# Mutations in a nanobody against an ArsD family metallochaperone

The target is an arsenic metallochaperone ArsD family protein from Romboutsia.

Target sequence: MKKMKIFESAECTVEQTPGAKKDLELMRVHIILSTLRSNGIDVERYNIVYDKSPFIENKKVYMILEDDGIESLPIIVIDDEVVMVGRYPSRGEFAKLLGISKNILINKQNNGILRYLDM

Starting nanobody sequence: QVQLQESGGGLVQAGGSLRLSCAASGSLISFNVGGWYRQAPGKEREFVAGIRILGSALYADSVKGRFTISRDNAKNTVYLQMNSLKPEDTAVYYCAVYKRRPSIGGLSDESIYSYWGQGTQVTVSS

Predicted complex (target, then binder):
């Protein structure tokens, strides 16, 4: 099973008020990651405000942040390889990067909202 | 948009310590660079210390080993711990921050800082 790690900025807290384009992206990501976790798929999230040590200990992540700054977040890592910088994967990209069927990301309660948010 | 509030200045005897704080208000953001400058009467403003988001720091030679810059991203605050203070450290201390990516010019390049505080007075008596 591939291990995904997502290194994120302070703006990804659940306390953020929805309504901006960034908030809609974070809601989409939250729904996708909740669905993955319900299916036993291991995704770790690190927040630069609260989880500073993982950012320093991963040399690839550290160098990206030192060179390019906060705008390089989020950084997506799978099995120690950086696979995406500066944005979250789409639903289809999550499935491809993890090597899983898109059907795992379909939940009858969430399907309509995820199709909307993928726009 | 962003407002910076310095605190922690005051009068201290030579050899003493002070800790300056610079709290950012407005929107919830992480700053890529935070810095401290100082200006003594009749002198040009000079770089004291700068820090990047993950903690790499640069110091003016005159303060190395005595001053430590740090940041607390949860509180959106930059700090300057000043130890072994000397009368020549007497100045108005200004904090500055920069939201965008660091420039090639490094942390001591005054032009990289987009937001500046109003300053806090530090007076070191002999």
């Amino acid at each position: 099973m591939k291990k995904m790690k997502i290194f994120e900025s302070a703006e990804c807290t659940v306390e953020q008020t929805p309504g901006a384009k960034k908030d809609l992206e974070l809601m989409r990501v939250h729904i996708i990651l909740s669905t993955l976790r319900s299916n036993g798929i291991d995704v770790e999230r690190y927040n630069i405000v609260y989880d500073k040590s993982p950012f320093i200990e991963n040399k690839k992540v550290y160098m990206i942040l030192e060179d390019d700054g906060i705008e390089s977040l989020p950084i997506i890592v799978i099995d120690d390889e950086v696979v995406m910088v500066g944005r979250y994967p789409s639903r289809g990209e999550f499935a491809k990067l993890l090597g899983i069927s898109k059907n795992i990301l379909i939940n009858k309660q969430n399907n309509g909202i995820l199709r909307y948010l993928d726009m | 948009q962003v407002q910076l509030q310095e605190s922690g200045g005051g009068l201290v005897q030579a050899g003493g310590s002070l800790r300056l704080s610079c709290a950012a208000s407005g929107s919830l953001i992480s700053f890529n660079v935070g810095g401290w400058y100082r200006q003594a009467p009749g002198k040009e403003r000079e770089f004291v210390a700068g820090i990047r988001i993950l903690g790499s720091a640069l110091y003016a030679d005159s303060v190395k080993g005595r001053f430590t810059i740090s940041r607390d991203n949860a509180k959106n605050t930059v700090y300057l711990q000043m130890n072994s203070l000397k009368p020549e450290d007497t100045a108005v201390y200004y904090c500055a921050v920069y939201k965008r990516r660091p420039s090639i010019g490094g942390l001591s390049d005054e032009s990289i800082y987009s937001y500046w505080g109003q300053g806090t007075q530090v007076t070191v008596s002999s």

Both the structures and the changes in binding described here are computed predictions, not measurements. Residues are numbered sequentially along each chain, not by an antibody scheme.

## I29H, S30W and L54R

Against the target, the form carrying I29H, S30W and L54R is predicted to perform worse than the parent sequence, here the starting nanobody, which therefore stays. In that parent, L54 in CDR2 lies against the target's I48, K52, F55, Y62 and L65, while I29 and S30 in CDR1 make only slight contact with the target. The model gives no reliable placement for the variant, so its new contacts are unknown. One plausible problem is R54, which would bring a positive charge to a largely hydrophobic patch that also contains a lysine. The three mutations were not separated.

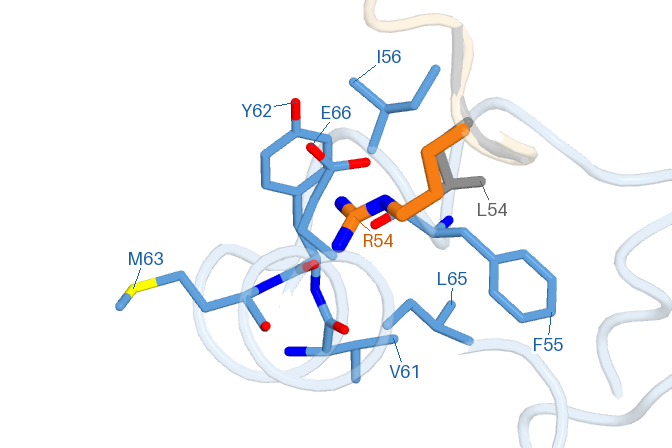
L54R laid onto the earlier pose, with the old side chain gray, the new one orange and target residues including F55, Y62, L65 and E66 blue. Only one of the repeated predictions is pictured each time, with dashes for its possible hydrogen bonds; a bond that most other predictions lack is treated as absent in the text.

## S30T, R52H and L54F

If the binder is given S30T, R52H and L54F, it will likely bind the target worse, and the starting nanobody remains the parent. R52, in CDR2, forms a salt bridge with the target's E66 in the parent, and L54 fills the nearby hydrophobic patch. The variant's own contacts can't be read with confidence. Histidine is mostly uncharged at neutral pH, so a weaker attraction to E66 may contribute. Phenylalanine keeps position 54 hydrophobic but is bulkier than leucine, and its share of the loss is unresolved.

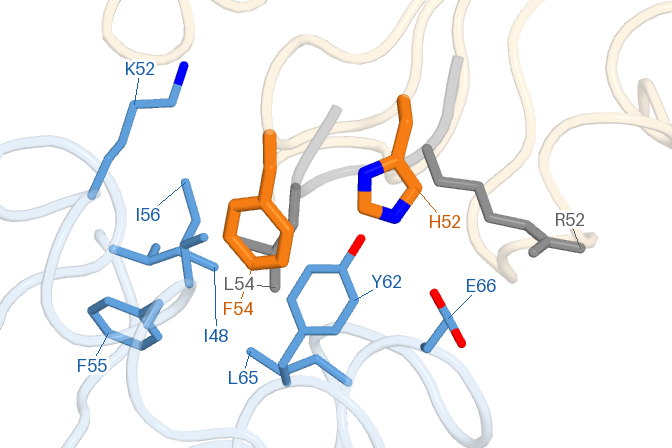
L54F and R52H beside target residues including I48, F55, Y62, L65 and E66.

## R52F and S56Y

The modeled complex suggests that R52F with S56Y, versus the parent sequence, loosens binding to the target, so the parent is unchanged. Both positions are in CDR2 and both address the target's E66 in the parent: R52 through a salt bridge, S56 through a hydrogen bond. The variant has no dependable pose. Phenylalanine can't replace the positive charge of arginine, which may explain part of the loss. Tyrosine retains a hydroxyl but is much larger than serine, and the pair doesn't show how much that matters.

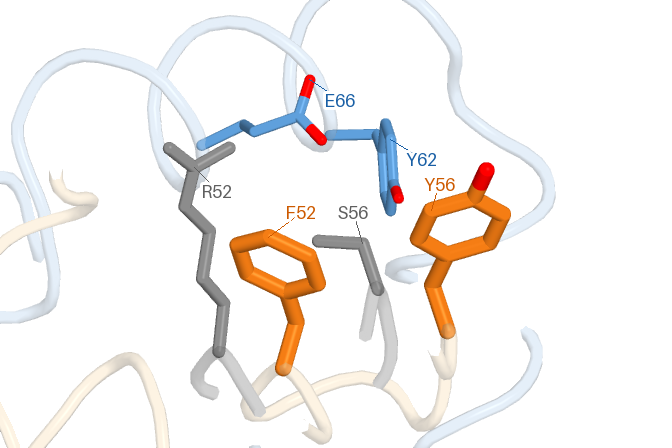
R52F and S56Y near Y62 and E66 of the target.

## R52K and P102R

R52K and P102R, within the binding region of the binder, are predicted to favor binding to the target, and this double mutant becomes the new parent sequence. K52 still lies against the target's E66, although the salt bridge seen with R52 is no longer listed. In CDR3, P102 brushed E66 and G69 of the target, whereas R102 makes no lasting contact. The whole pose also shifts. Keeping a positive charge beside E66 probably helps position 52 tolerate the swap, but the contacts don't explain why the pair should improve on its parent.

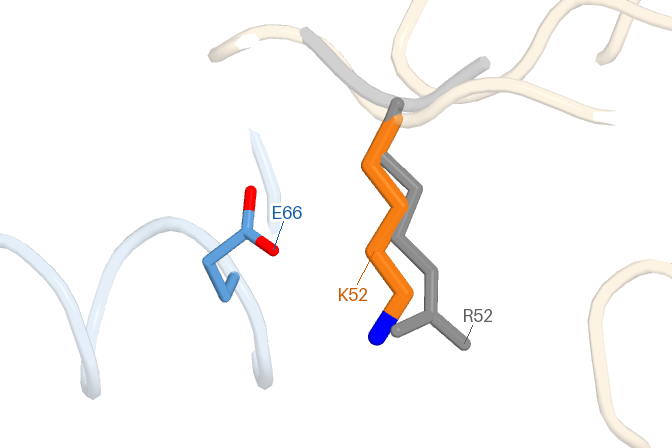
R52K beside E66 of the target.

## L28N, L54P and R101G

Probably, L28N, L54P and R101G together leave the binder binding the target far less tightly, so the R52K/P102R parent is kept. There, L54 covers the target's I48, F55, Y62 and L65, and R101 in CDR3 rests on D68. L28 in CDR1 only grazes V14. No trustworthy pose emerges for the triple mutant. Glycine removes the positive side chain facing acidic D68, and proline offers less hydrophobic surface than leucine. Either could contribute to the large loss, and this round can't divide it between them.

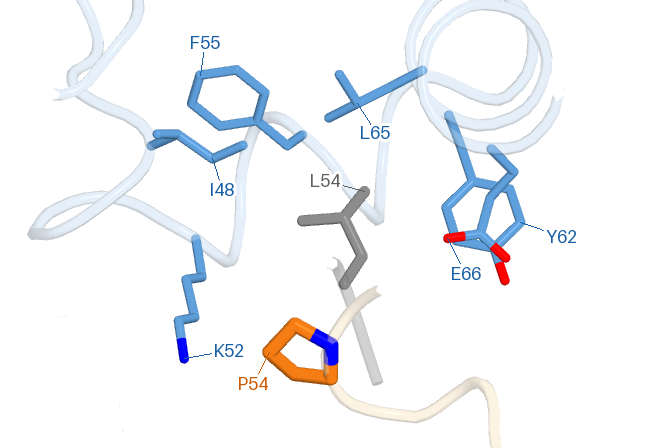
L54P laid onto the earlier pose, near I48, F55, Y62, L65 and E66 of the target.

## K52G and S56D

Against the target, K52G with S56D makes for a much worse binder by prediction, and the parent again stands. K52 rests on the target's E66 in the parent, while S56 lightly touches Y62 and E66. The variant's contacts are uncertain, but the charges suggest a reason: one mutation removes a positive charge near E66 and the other adds a negative one. Both changes should make this part of CDR2 less welcoming to an acidic residue, though their separate effects remain unknown.

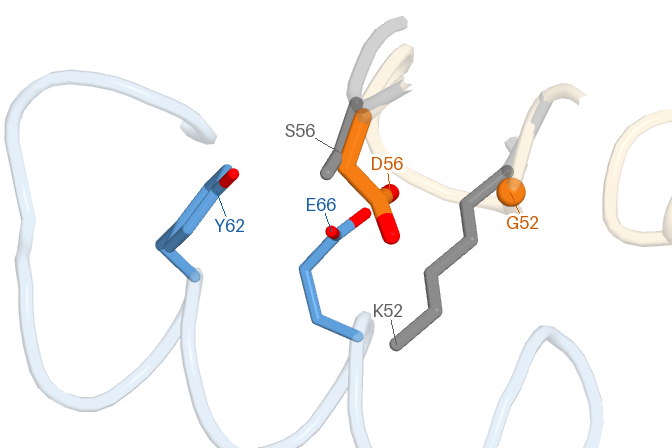
S56D and K52G laid onto the earlier pose, near Y62 and E66 of the target.

## S30I, S56T and R101K

Against the target, the form with S30I, S56T and R101K is predicted to perform better than the parent sequence, and it is carried forward. In CDR1, S30 already touched the target's I70; I30 reaches both V49 and I70. In CDR2, the light contact of S56 with Y62 and E66 becomes hydrogen bonding by T56 to both, including one from its backbone to E66. K101 loses the steady contact that R101 had with D68. A hydrophobic side chain plausibly suits V49 and I70 better than serine does, but no variant isolates the three mutations.

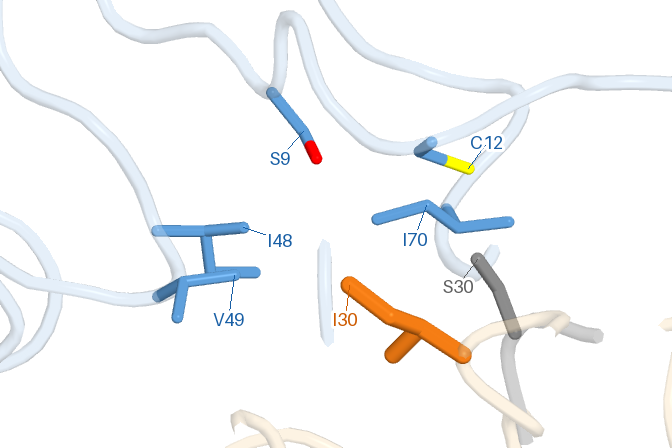
S30I near target residues including I48, V49 and I70.

## R100N and R102S

If the binder is given R100N and R102S, it will likely bind the target about as well as before, so the existing parent is retained. Both residues are in CDR3. In the parent, R100 forms a salt bridge with the target's E15, and R102 forms one with D68 while also lying against D67. N100 and S102 make no steady contact with the target. Losing two apparent charge pairs at almost no predicted cost suggests that these surface interactions contribute little overall.

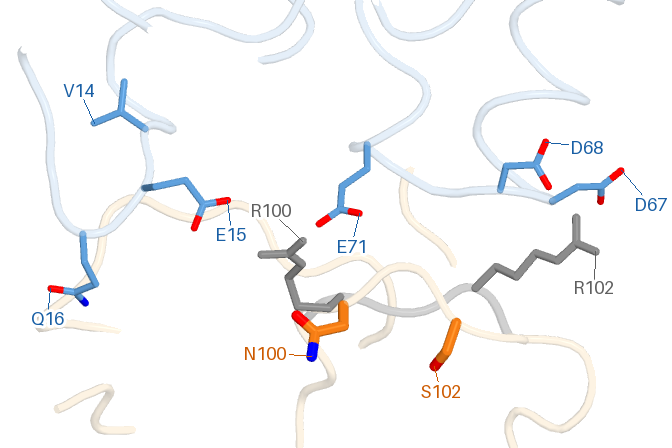
R100N and R102S near target residues including E15, D67 and D68.

## I30L and L54I

The modeled complex suggests that I30L with L54I, versus the parent sequence, loosens binding to the target, and the parent doesn't change. I30 sits against the target's V49 and I70, but L30 makes only weak contact with V14, I48 and I70. At position 54, isoleucine keeps I48, Y62 and L65 but loses K52, F55 and E66, along with the backbone hydrogen bond to E66. Both mutations preserve hydrophobicity, so the difference probably lies in side-chain shape. The two effects remain entangled.

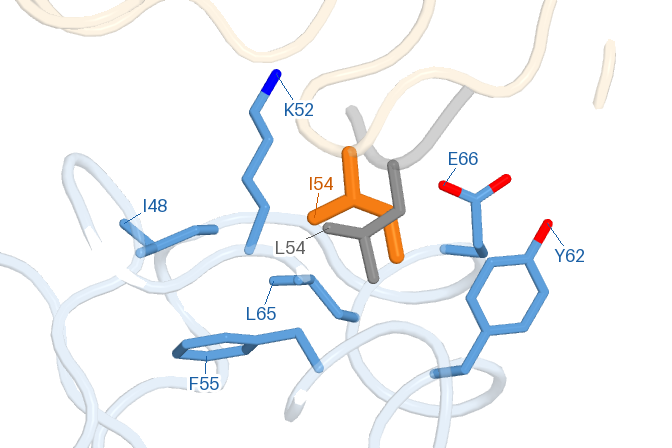
L54I near target residues including I48, F55, Y62, L65 and E66.

## I30L and L54A

I30L and L54A, within the binding region of the binder, are predicted to disfavor binding to the target strongly, and the parent sequence stays. L30 again has only light contacts, with the target's I48, V49 and I70. A54 still touches Y62, L65 and E66 and keeps its backbone hydrogen bond to E66, but it loses I48, K52 and F55. Alanine is simply smaller than leucine and likely covers less of the hydrophobic patch. The preserved backbone bond evidently doesn't rescue the combination.

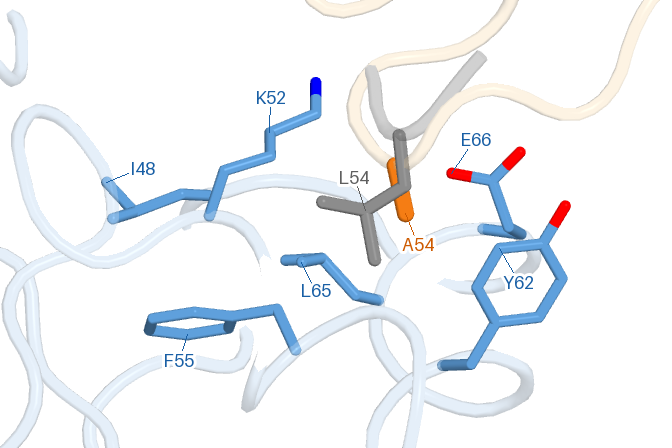
L54A near target residues including I48, F55, Y62, L65 and E66.

## I30V and L54A

Probably, I30V with L54A leaves the binder binding the target much less tightly, so the parent holds. This time alanine at position 54 is paired with valine, rather than leucine, at position 30. The parent contacts at stake are the same: I30 against the target's V49 and I70, and L54 across I48, K52, F55, Y62, L65 and E66. The variant lacks a reliable pose. Less hydrophobic bulk at both positions is a reasonable explanation, but V30 was not tested alone.

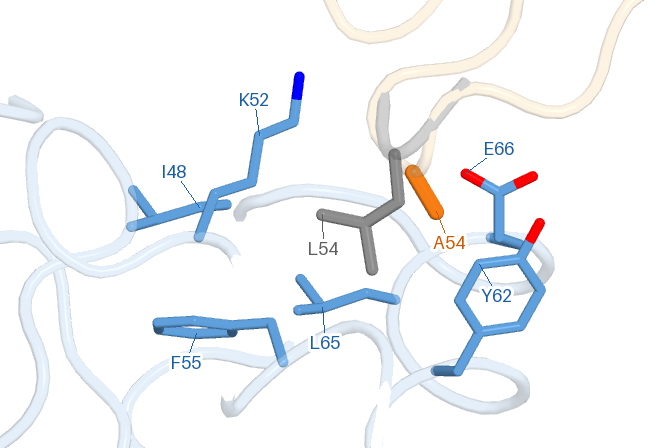
L54A laid onto the earlier pose, near I48, F55, Y62, L65 and E66 of the target.

## L54K, R100A and R102K

Against the target, L54K, R100A and R102K together make for a much worse binder by prediction, and the parent is not replaced. The parent places L54 in the hydrophobic patch and pairs R100 with the target's E15 and R102 with its D68. No confident contacts are available for the variant. A charged lysine is likely a poor match for the surface L54 covers. The earlier R100N/R102S result hints that the CDR3 changes matter less, but it tested different replacements and can't settle the question.

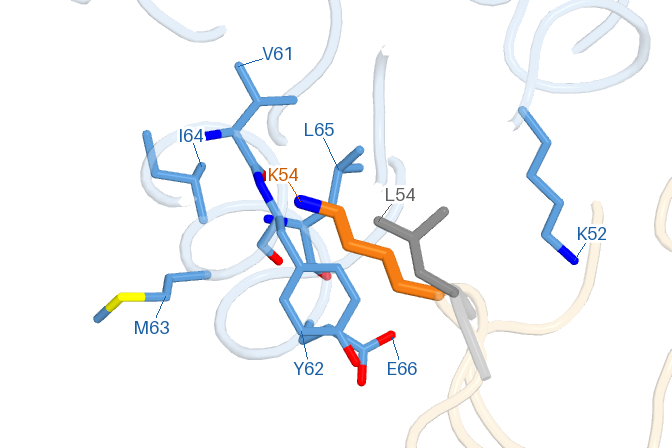
L54K laid onto the earlier pose, near target residues including K52, Y62, L65 and E66.

## K52N and I53G

Against the target, the form with K52N and I53G is predicted to perform far worse than the parent sequence, which is kept. These neighbors in CDR2 do different jobs: K52 rests on the target's E66, while I53 lies against I48, L65 and I70 and its backbone hydrogen-bonds to E66. The variant can't be placed reliably. Asparagine is polar but uncharged, and glycine has no hydrophobic side chain, so the pair probably gives up both kinds of contact. Which loss dominates is unknown.

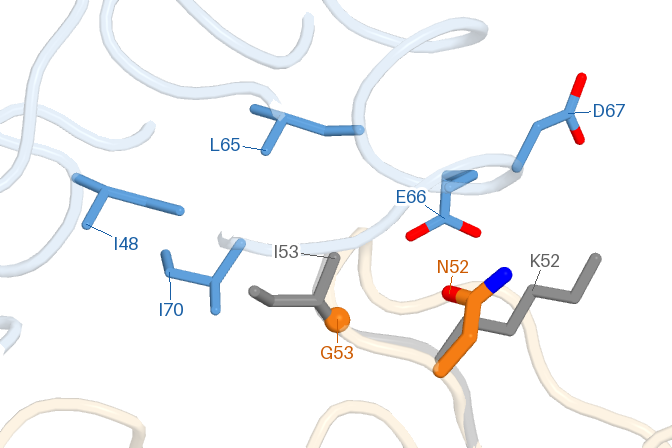
I53G and K52N laid onto the earlier pose, near target residues including I48, L65, E66 and I70.

## S27L and I29D

If the binder is given S27L and I29D, it will likely bind the target better, and the double mutant becomes the new parent sequence. Neither CDR1 residue made steady contact before. L27 still makes none, but D29 hydrogen-bonds to the target's S9 and to the backbone of A10, and it also lies against E11 and I70. Nearby, I30 gains contact with I48. The polar bonds plausibly outweigh having D29 close to like-charged E11. Since the mutations came together, an indirect contribution from L27 can't be excluded.

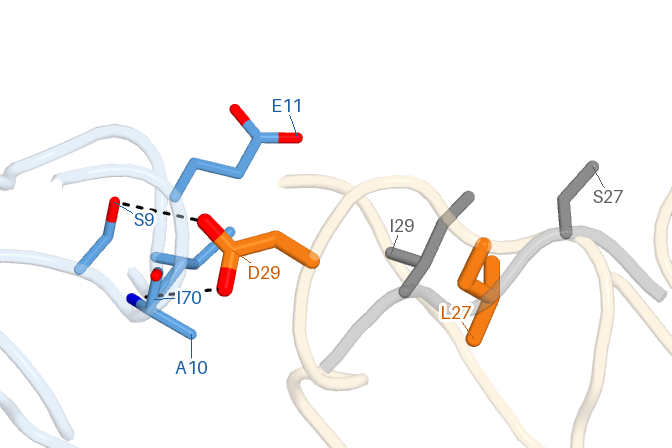
I29D and S27L near S9, A10, E11 and I70 of the target.

## D29I and T56S

The modeled complex suggests that D29I with T56S, versus the parent sequence, greatly loosens binding to the target, so the parent remains. D29I restores the original residue in CDR1, while T56S does the same in CDR2. The parent's D29 hydrogen-bonds to the target's S9 and the A10 backbone, and T56 hydrogen-bonds to Y62 and E66. The variant's pose is unreliable. Isoleucine's side chain can't make hydrogen bonds, a likely handicap beside S9 and A10. Serine still can, so its part in the loss is less clear.

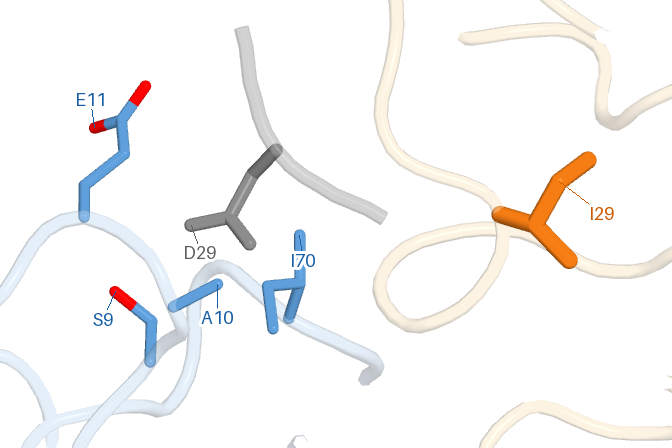
D29I laid onto the earlier pose, near S9, A10, E11 and I70 of the target.

## R100L and R102F

R100L and R102F, within the binding region of the binder, are predicted to disfavor binding to the target, and the parent is unchanged. In this parent, R100 only grazes the target's E71, and R102 only grazes D67 and D68. L100 and F102 make similarly slight contacts, with E71 and D67. Elsewhere, L54 gains contact with the target's K52 but loses E66, and the backbone of I53 loses its hydrogen bond to E66. Hydrophobic side chains are probably a poor fit for this acidic edge.

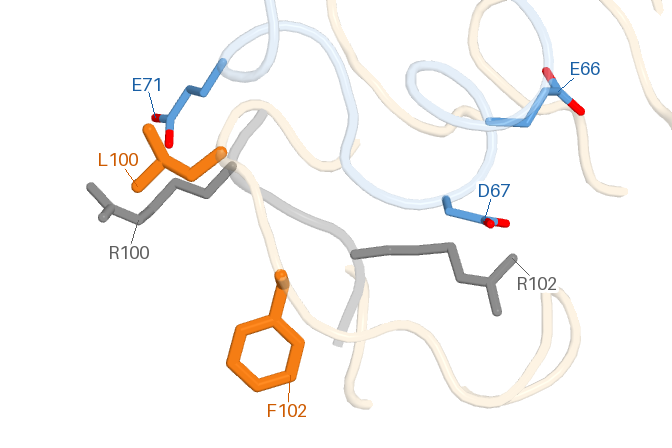
R102F and R100L near E66, D67 and E71 of the target.

## L28F and L54V

Probably, L28F with L54V leaves the binder binding the target far less tightly, so the parent stays in place. In CDR1, F28 gains contact with the target's C12 and V14, where L28 had only brushed E11. In CDR2, V54 keeps Y62, L65 and E66, plus its backbone hydrogen bond to E66, but loses I48 and F55. The backbone hydrogen bond from I53 to E66 also disappears. Valine's smaller side chain likely fills the patch less well, and the new contacts of F28 don't compensate.

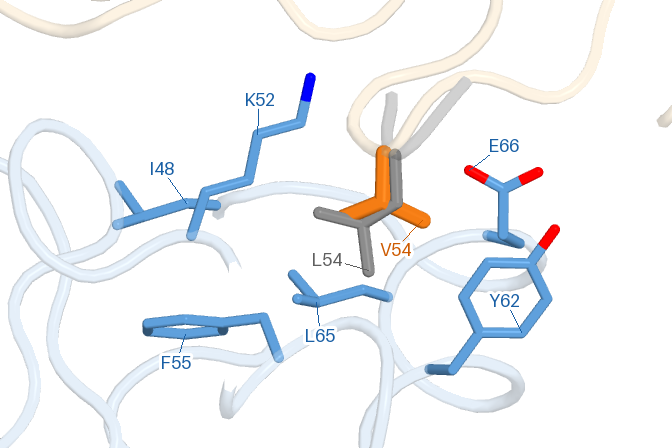
L54V near target residues including I48, F55, Y62, L65 and E66.

## Y98E and R102S

Against the target, Y98E with R102S makes for a better binder by prediction, and this form becomes the parent. Both mutations are in CDR3. Y98 had no steady contact with the target, and E98 has none either. R102 lightly touched the target's D67 and D68, while S102 lets go of both. The direct contacts therefore don't explain the gain, and the two mutations were not tested apart.

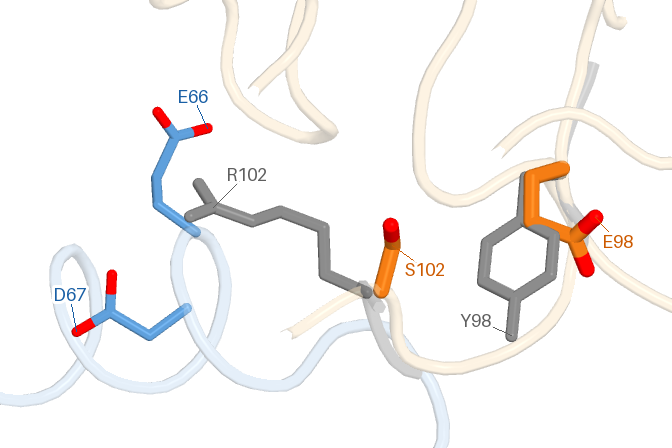
R102S and Y98E near E66 and D67 of the target.

## The final design

The Y98E/R102S form is the best design overall, with predicted binding far better than that of the starting nanobody. Its modeled interface deserves moderate confidence.

Final nanobody sequence: QVQLQESGGGLVQAGGSLRLSCAASGLLDIFNVGGWYRQAPGKEREFVAGIKILGTALYADSVKGRFTISRDNAKNTVYLQMNSLKPEDTAVYYCAVEKRKSSIGGLSDESIYSYWGQGTQVTVSS

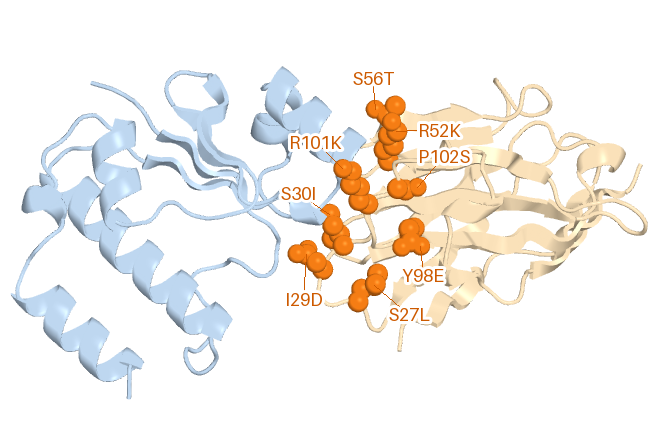
The whole final complex, with the target pale blue, the binder pale orange and the side chains that differ from the start shown as orange spheres.

## What this target wants from a binder

The predictions favor a hydrophobic core with polar and charged contacts around it. At the center is binder position 54, where leucine covers the target's I48, F55, Y62 and L65. Every replacement tried there, whether charged, smaller, bulkier or differently branched, came in a combination predicted to be worse. None was tested alone, but the pattern favors keeping leucine. I53 supports the same area, and its only replacement, glycine, appeared in a much worse pair.

Position 52 should carry a positive charge near the target's E66. Arginine and lysine both appear in good designs, whereas histidine, phenylalanine, glycine and asparagine appear only in losing combinations. At position 56, threonine suits Y62 and E66 through hydrogen bonds; tyrosine and aspartate fared poorly in company.

In CDR1, the predictions favor isoleucine at position 30, against I48 and I70, and aspartate at position 29, bonded to S9. N32 was never varied, but its side chain hydrogen-bonds to the backbone of I70 and is worth preserving.

CDR3 is more forgiving. K101 forms a salt bridge with D68 in the final model, so a positive residue is sensible there. Positions 100 and 102 tolerate small polar residues, while the leucine and phenylalanine pair was predicted to be worse. The main things to avoid are charge in the hydrophobic patch, lost bulk at position 54 and added negative charge beside E66.